# Shaping a minibinder against a Uma2 family endonuclease

An arginine projects from a helix of this bacterial Uma2 family endonuclease, offering a binder both a positive charge and a long hydrocarbon stem. Nearby strands carry aromatic, aliphatic and acidic side chains. All structures and binding effects described here are computed predictions, not experimental results.

Target sequence: MGNTAAKVATYEDLLQVPDNLVAEIIHGQLHTHPRPAPKHARASSSLGMEVGSPYDKGRGGPGGWWILDEPELHLDANVLVPDLAGWKRERMPELPETAWFELPPDWVCEILSPSTARLDRAEKMPLYAHHGVSHLWLVDPDLKTLEAYELKAGQWLLLVTLDNDKPVSVKPFDEIEFPLSALWA

Starting binder sequence: NKSEAYIADLKAQLEQNGGNEVIVDFEFIASFDDEDKDDTIEELKKLLEESDGEEKEKVKAILIIFKAMR

Here is the predicted structure of the unmutated complex.
């Protein structure tokens, strides 16, 4: 009679994952997936440019943020790698010396793909909410949509779903406007 | 059942604030089995046909979520 306990994944387990895979630890389980498709990479890069210039660099916008690409987040025992994340500089005046961030971001964006979309919605979004992430965007480059959420009383308030070439001017970055089509090839 | 509970809550939220604010409980949706998700999808399609304006956009978003999480 075998009595097998589920092994809890550790950061050391994550470090053993081959470099060609993206790895995360979610509720003690190691998750891996391939590097994203070109549509995903395009959406992520374009969004970083649209938000980062005004909110990180202060060019055509208020500045006052760190807008980072694929930061590694350590939230308790979870290790998450969102496509984009942002911190208000007043909360994080300097970047950490470590290779990861332990302070939860103020904003997260996940660029959806078929292999990760369920994980993002079912497990990562509740986990971000638990850690007090104030705003979350989901971008789907296949459906060409943007969903924006605000944290309210520990749950996700759906602010808006944008499709077509609608203008994007949505919390926490509502002092700028860019066309949704800027995220697509 | 979970489908009936979700639809009732969604309708209440839409009625209360005209579709301006909808809370999405991803943990609750994730707890649905496939049958409850399918039943909810069918009810959302009916609600979508009855909705307009901002309510319609919110119902459409919820329908996308249920389909994506099935």

The binder has 70 residues, and every residue numbered above 100 belongs to the target, including that arginine, R121. Initially, binder loop residues V22 and V24 form backbone hydrogen bonds with target L158 and W156. F26, in binder helix 2, lies against R121, M125, Y149 and W156, while helix 4 runs from D163 toward R121. Each mutant is made from, and compared with, the best design so far.

## V22I and F26V

Together, V22I and F26V are predicted to weaken binding. I22 keeps the backbone hydrogen bond to L158, but V26 touches only M125 and P126, giving up R121, Y149 and W156. Losing the ring's reach is the likelier cause.

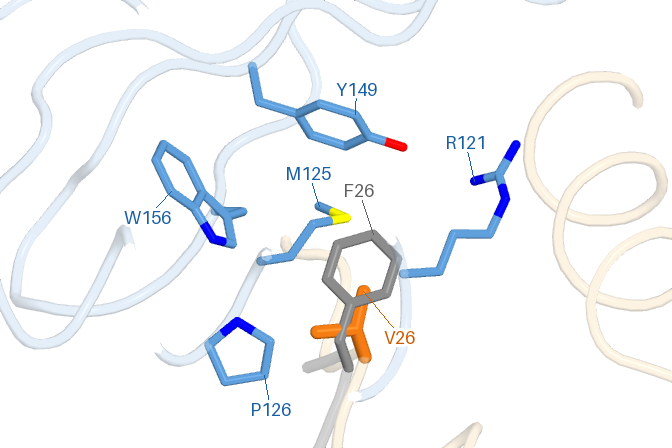
F26V near R121, M125, Y149 and W156, with the old side chain gray, the new one orange and target residues blue. In every panel, a dashed line is a polar contact in that particular model; the text goes by what most predictions agree on, which may be fewer bonds.

## F26V and R70M

Predicted affinity also falls when F26V accompanies R70M. Neither residue at terminal position 70 holds a lasting contact. V26 reaches R121 this time but again misses Y149 and W156, suggesting that these aromatic partners matter.

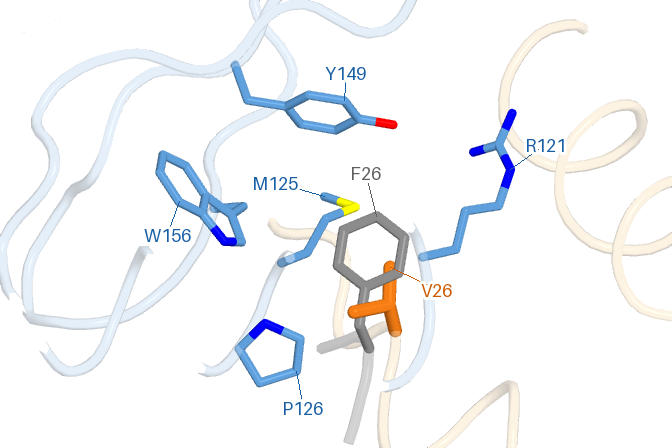
F26V with target R121, M125, P126, Y149 and W156.

## I23V and F26D

The I23V and F26D mutant is a far poorer predicted binder. In the loop, V23 retains Q155 but loses L157. D26 abandons Y149 and W156 and puts a charge against largely nonpolar surface, which is probably costly. The salt bridge from binder K60 to D163 also disappears.

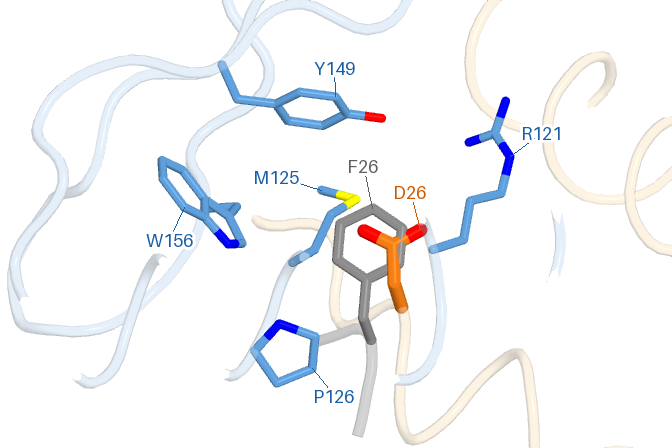
F26D beside target R121, M125, Y149 and W156.

## I23F and K37L

With I23F and K37L, predicted binding is essentially unchanged. F23 keeps Q155 and L157 and adds K152, but binder E21 loses its salt bridge to that lysine, perhaps offsetting the gain. Position 37, in helix 3, has no stable partner before or after. Neither substitution is kept.

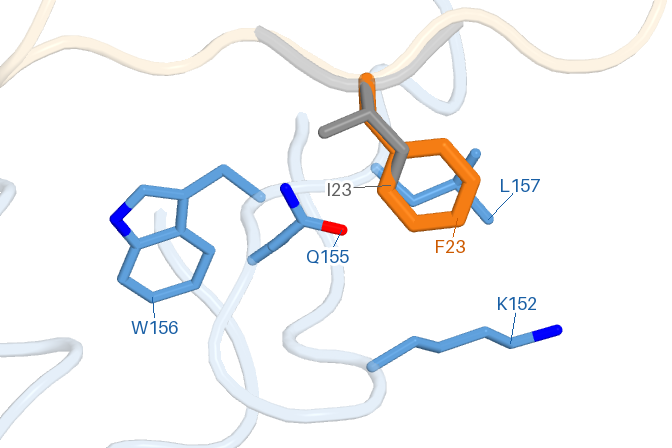
I23F among target K152, Q155, W156 and L157.

## I64Y and I65E

Introducing I64Y and I65E into helix 4 reduces predicted binding. Both isoleucines only graze the target, as does Y64. E65 gains a salt bridge to R121 and a hydrogen bond to Y149, but approaches the negative E147. Repulsion there, or the bulky tyrosine at 64, may outweigh the new bonds.

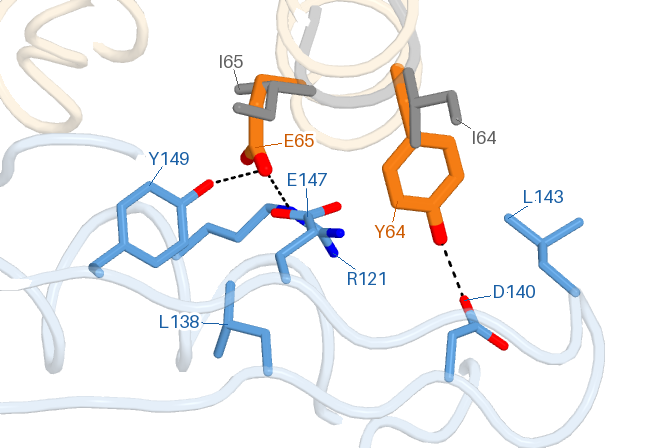
I64Y and I65E near target R121, L143, E147 and Y149.

## I64L and A68E

The combination of I64L and A68E is predicted to strengthen binding. L64 settles against L143, which isoleucine only brushes. E68 keeps alanine's contact with R121 and adds a salt bridge to it. Either gain could outweigh E68's proximity to acidic D140 and the lost contact between binder A61 and T161. This becomes the best design so far.

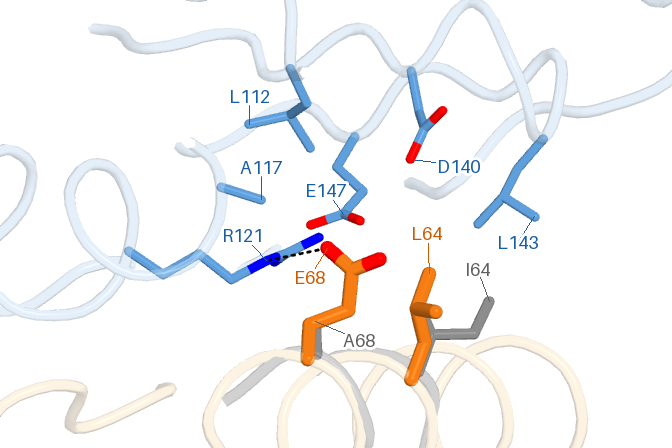
I64L and A68E with target R121, D140 and L143.

## M69Y and R70E

Predicted affinity falls sharply with M69Y and R70E. At the end of helix 4, M69 rests against R121 and A122. Tyrosine keeps A122 and hydrogen-bonds to its backbone, but leaves R121. Both new residues also bond to R118 through their backbones, so the contacts do not readily explain so large a loss.

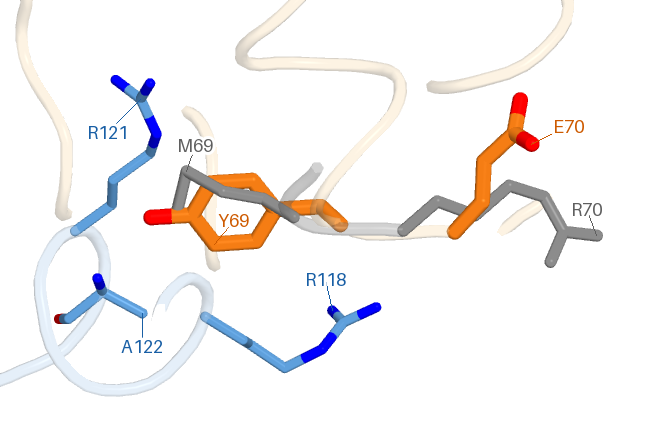
M69Y and R70E beside target R118, R121 and A122.

## I23M and D25A

I23M with D25A gives a much poorer predicted binder. Beforehand, I23 lies against Q155 and L157, and D25 skims Q155. The mutant cannot be placed reliably on the target, so its contacts are unknown. Disturbance of the loop that pairs with the target strand is one possibility.

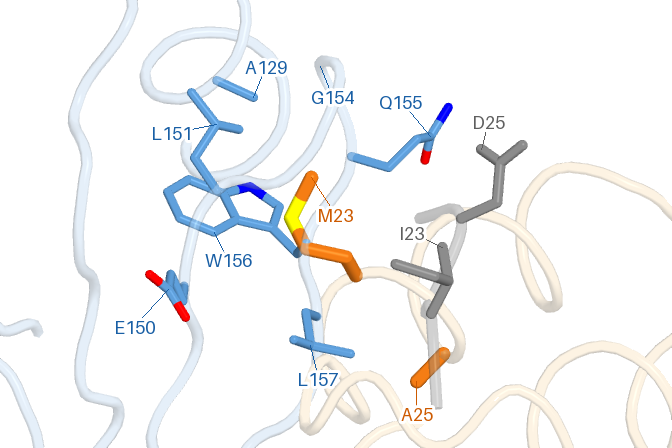
I23M and D25A laid onto the earlier design's pose, near target Q155, W156 and L157.

## N20L and M69Y

Pairing N20L with M69Y greatly reduces predicted binding. Loop position 20 loses only a glancing contact with L158, while Y69 retains R121 and A122 and bonds to the A122 backbone. The contacts again explain little, although both mutants containing M69Y fare badly, casting suspicion on tyrosine here.

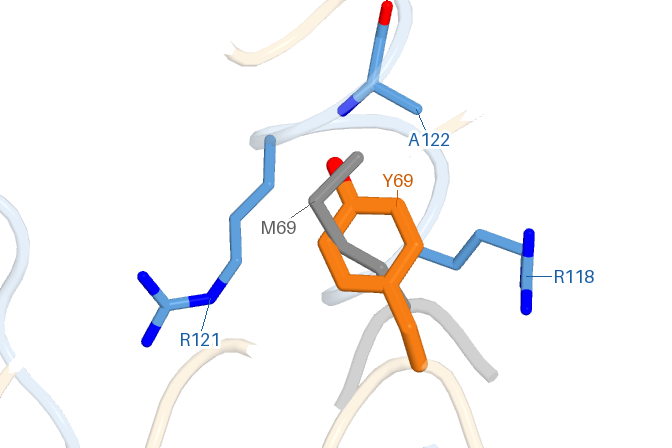
M69Y with target R118, R121 and A122.

## V22Y and E68W

V22Y and E68W are predicted to weaken binding severely. Large rings replace the valine paired with L158 and the glutamate bridged to R121. Crowding is plausible at either site, but no dependable binding arrangement emerges to show it.

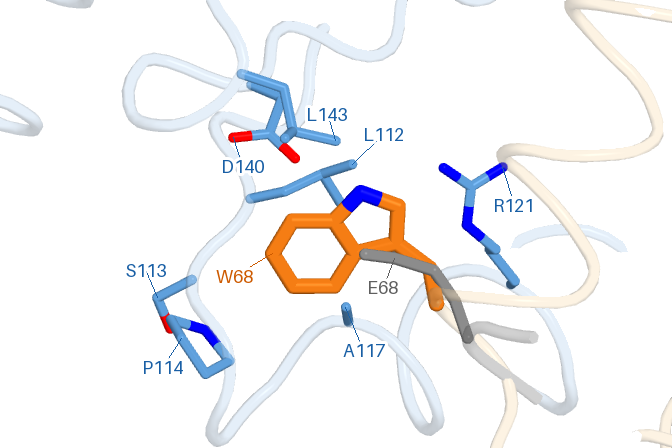
E68W near target A117, R121, D140 and L143.

## V22P and F26I

Predicted binding is reduced by V22P and F26I. Proline preserves the backbone hydrogen bond with L158, since its carbonyl can still accept one, and also nestles against that leucine. I26 touches A122, M125 and P126 but loses R121, Y149 and W156. Hydrophobicity alone seems insufficient at position 26.

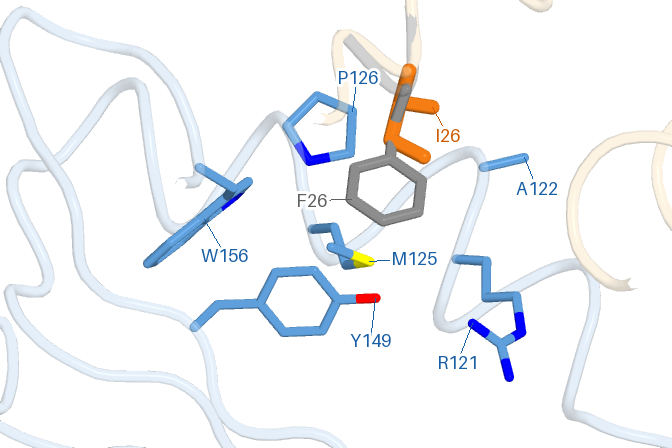
F26I among target R121, A122, M125, P126, Y149 and W156.

## D25L and E68D

With D25L and E68D, predicted affinity falls steeply. L25 loses the light touch on Q155, D68 loses all steady contact with R121, and the binder shifts position. Aspartate has glutamate's charge but is one methylene shorter, so reach may matter, though D25L could also drive the shift.

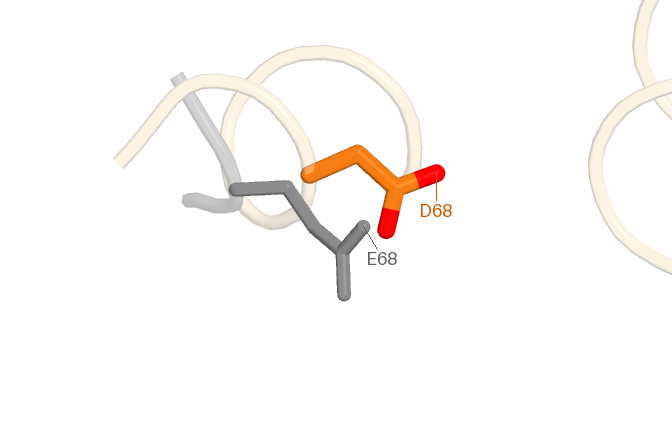
E68D, with the old binder laid onto the new pose and no target residue near enough to draw.

## E57S and I65N

Predicted affinity rises with E57S and I65N, both in helix 4. Unlike E57, S57 engages T161, through hydrogen bonds involving the backbone of each. N65 turns a marginal contact into hydrogen bonds with R121 and Y149. These are the partners E65 finds, but a neutral amide presumably avoids repelling E147.

Binder V24 and A61 also gain contact with L158, while L64 slips from L143 and E68 loses its salt bridge. Both substitutions are carried into the new best design so far, and their contributions cannot be separated.

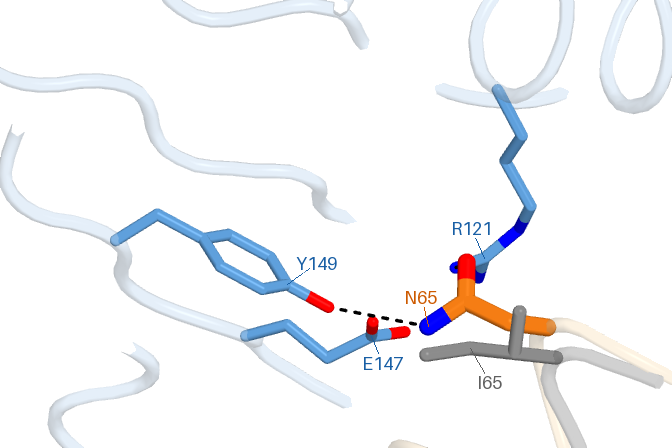
I65N with target R121, E147 and Y149.

## F26I and K60L

The F26I and K60L mutant is a poorer predicted binder. I26 again gives up R121, Y149 and W156. In helix 4, L60 still touches T161 but cannot reproduce lysine's salt bridge with D163. Either loss could contribute, despite new contacts from E68 to A117 and R118.

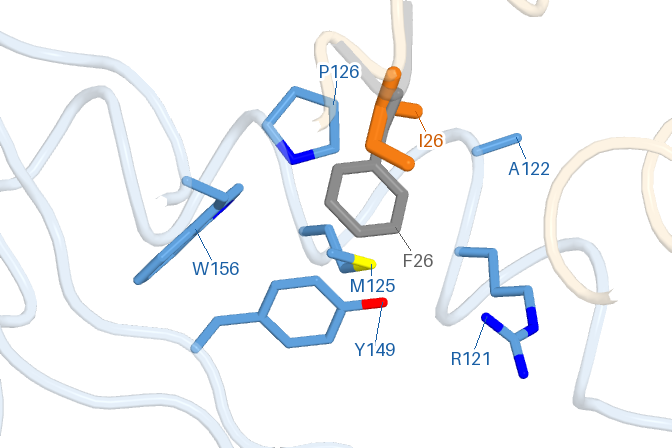
F26I beside target R121, M125, Y149 and W156.

## E27Y and L64A

E27Y and L64A reduce predicted binding substantially. In helix 2, Y27 meets P126 just as glutamate does. A64 gives up leucine's faint contacts with L143, T145 and E147. Nearby, A61 loses L158 and N65 loses its hydrogen bond to Y149, so leucine may help seat helix 4, although E27Y could share the blame.

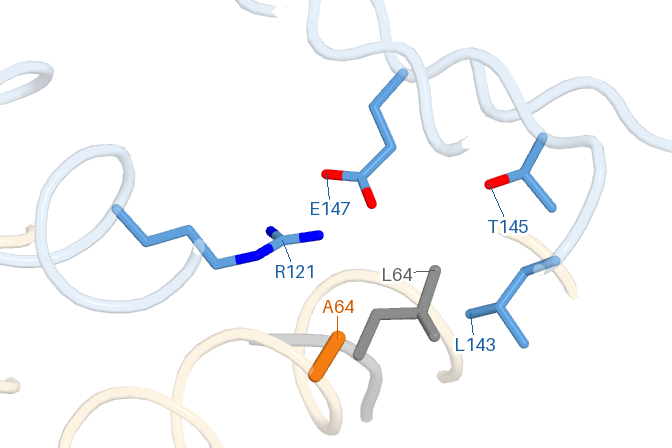
L64A near target R121, L143, T145 and E147.

## E21F and R70Q

E21F and R70Q leave predicted binding about the same. In the loop, F21 makes fuller contact with L157 than glutamate does, but I23 loses that partner, suggesting an even exchange. Q70 merely brushes R118, where arginine has no steady contact. Neither substitution is retained.

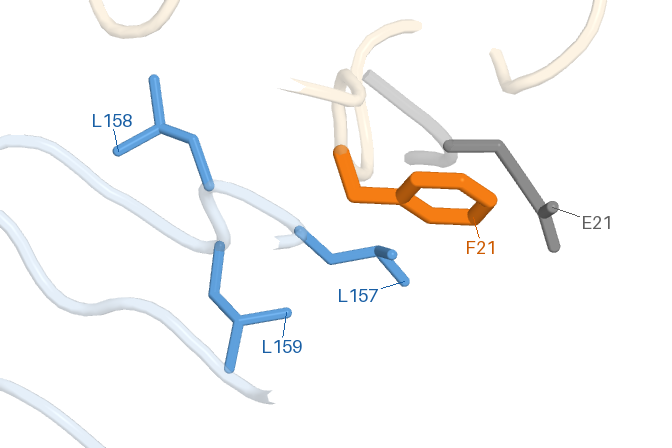
E21F with target L157, L158 and L159.

## What this target wants from a binder

The best design overall carries E57S, I64L, I65N and A68E and is a far better predicted binder than the start, with a confidently modelled interface.

Final binder sequence: NKSEAYIADLKAQLEQNGGNEVIVDFEFIASFDDEDKDDTIEELKKLLEESDGEEKSKVKAILLNFKEMR

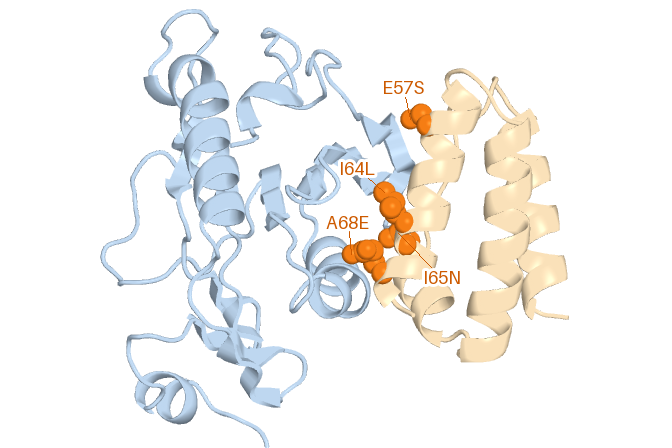
The final complex, with the target pale blue, the binder pale orange and side chains that differ from the start as orange spheres.

The predictions favor a loop whose backbone, at positions 22 and 24, pairs with target L158 and W156, with isoleucine or phenylalanine at 23 covering L157. At 26 they favor phenylalanine, which spans the target helix and the aromatic Y149 and W156. Every mutant with valine, isoleucine or aspartate there loses those aromatic contacts and is a poorer predicted binder.

Along helix 4, the favored pattern is a small polar residue at 57 beside T161, lysine at 60 facing D163, leucine at 64, and a neutral hydrogen-bonding side chain at 65 for R121 and Y149. Long, flexible E68 and M69 lie against R121, and a salt bridge from 68 appears dispensable.

The predictions discourage an acid at 65 near E147, alanine or tyrosine at 64, aspartate or tryptophan at 68, tyrosine at 69, and nonpolar replacements for D25. Because every substitution arrives with a partner, each of these preferences remains an inference.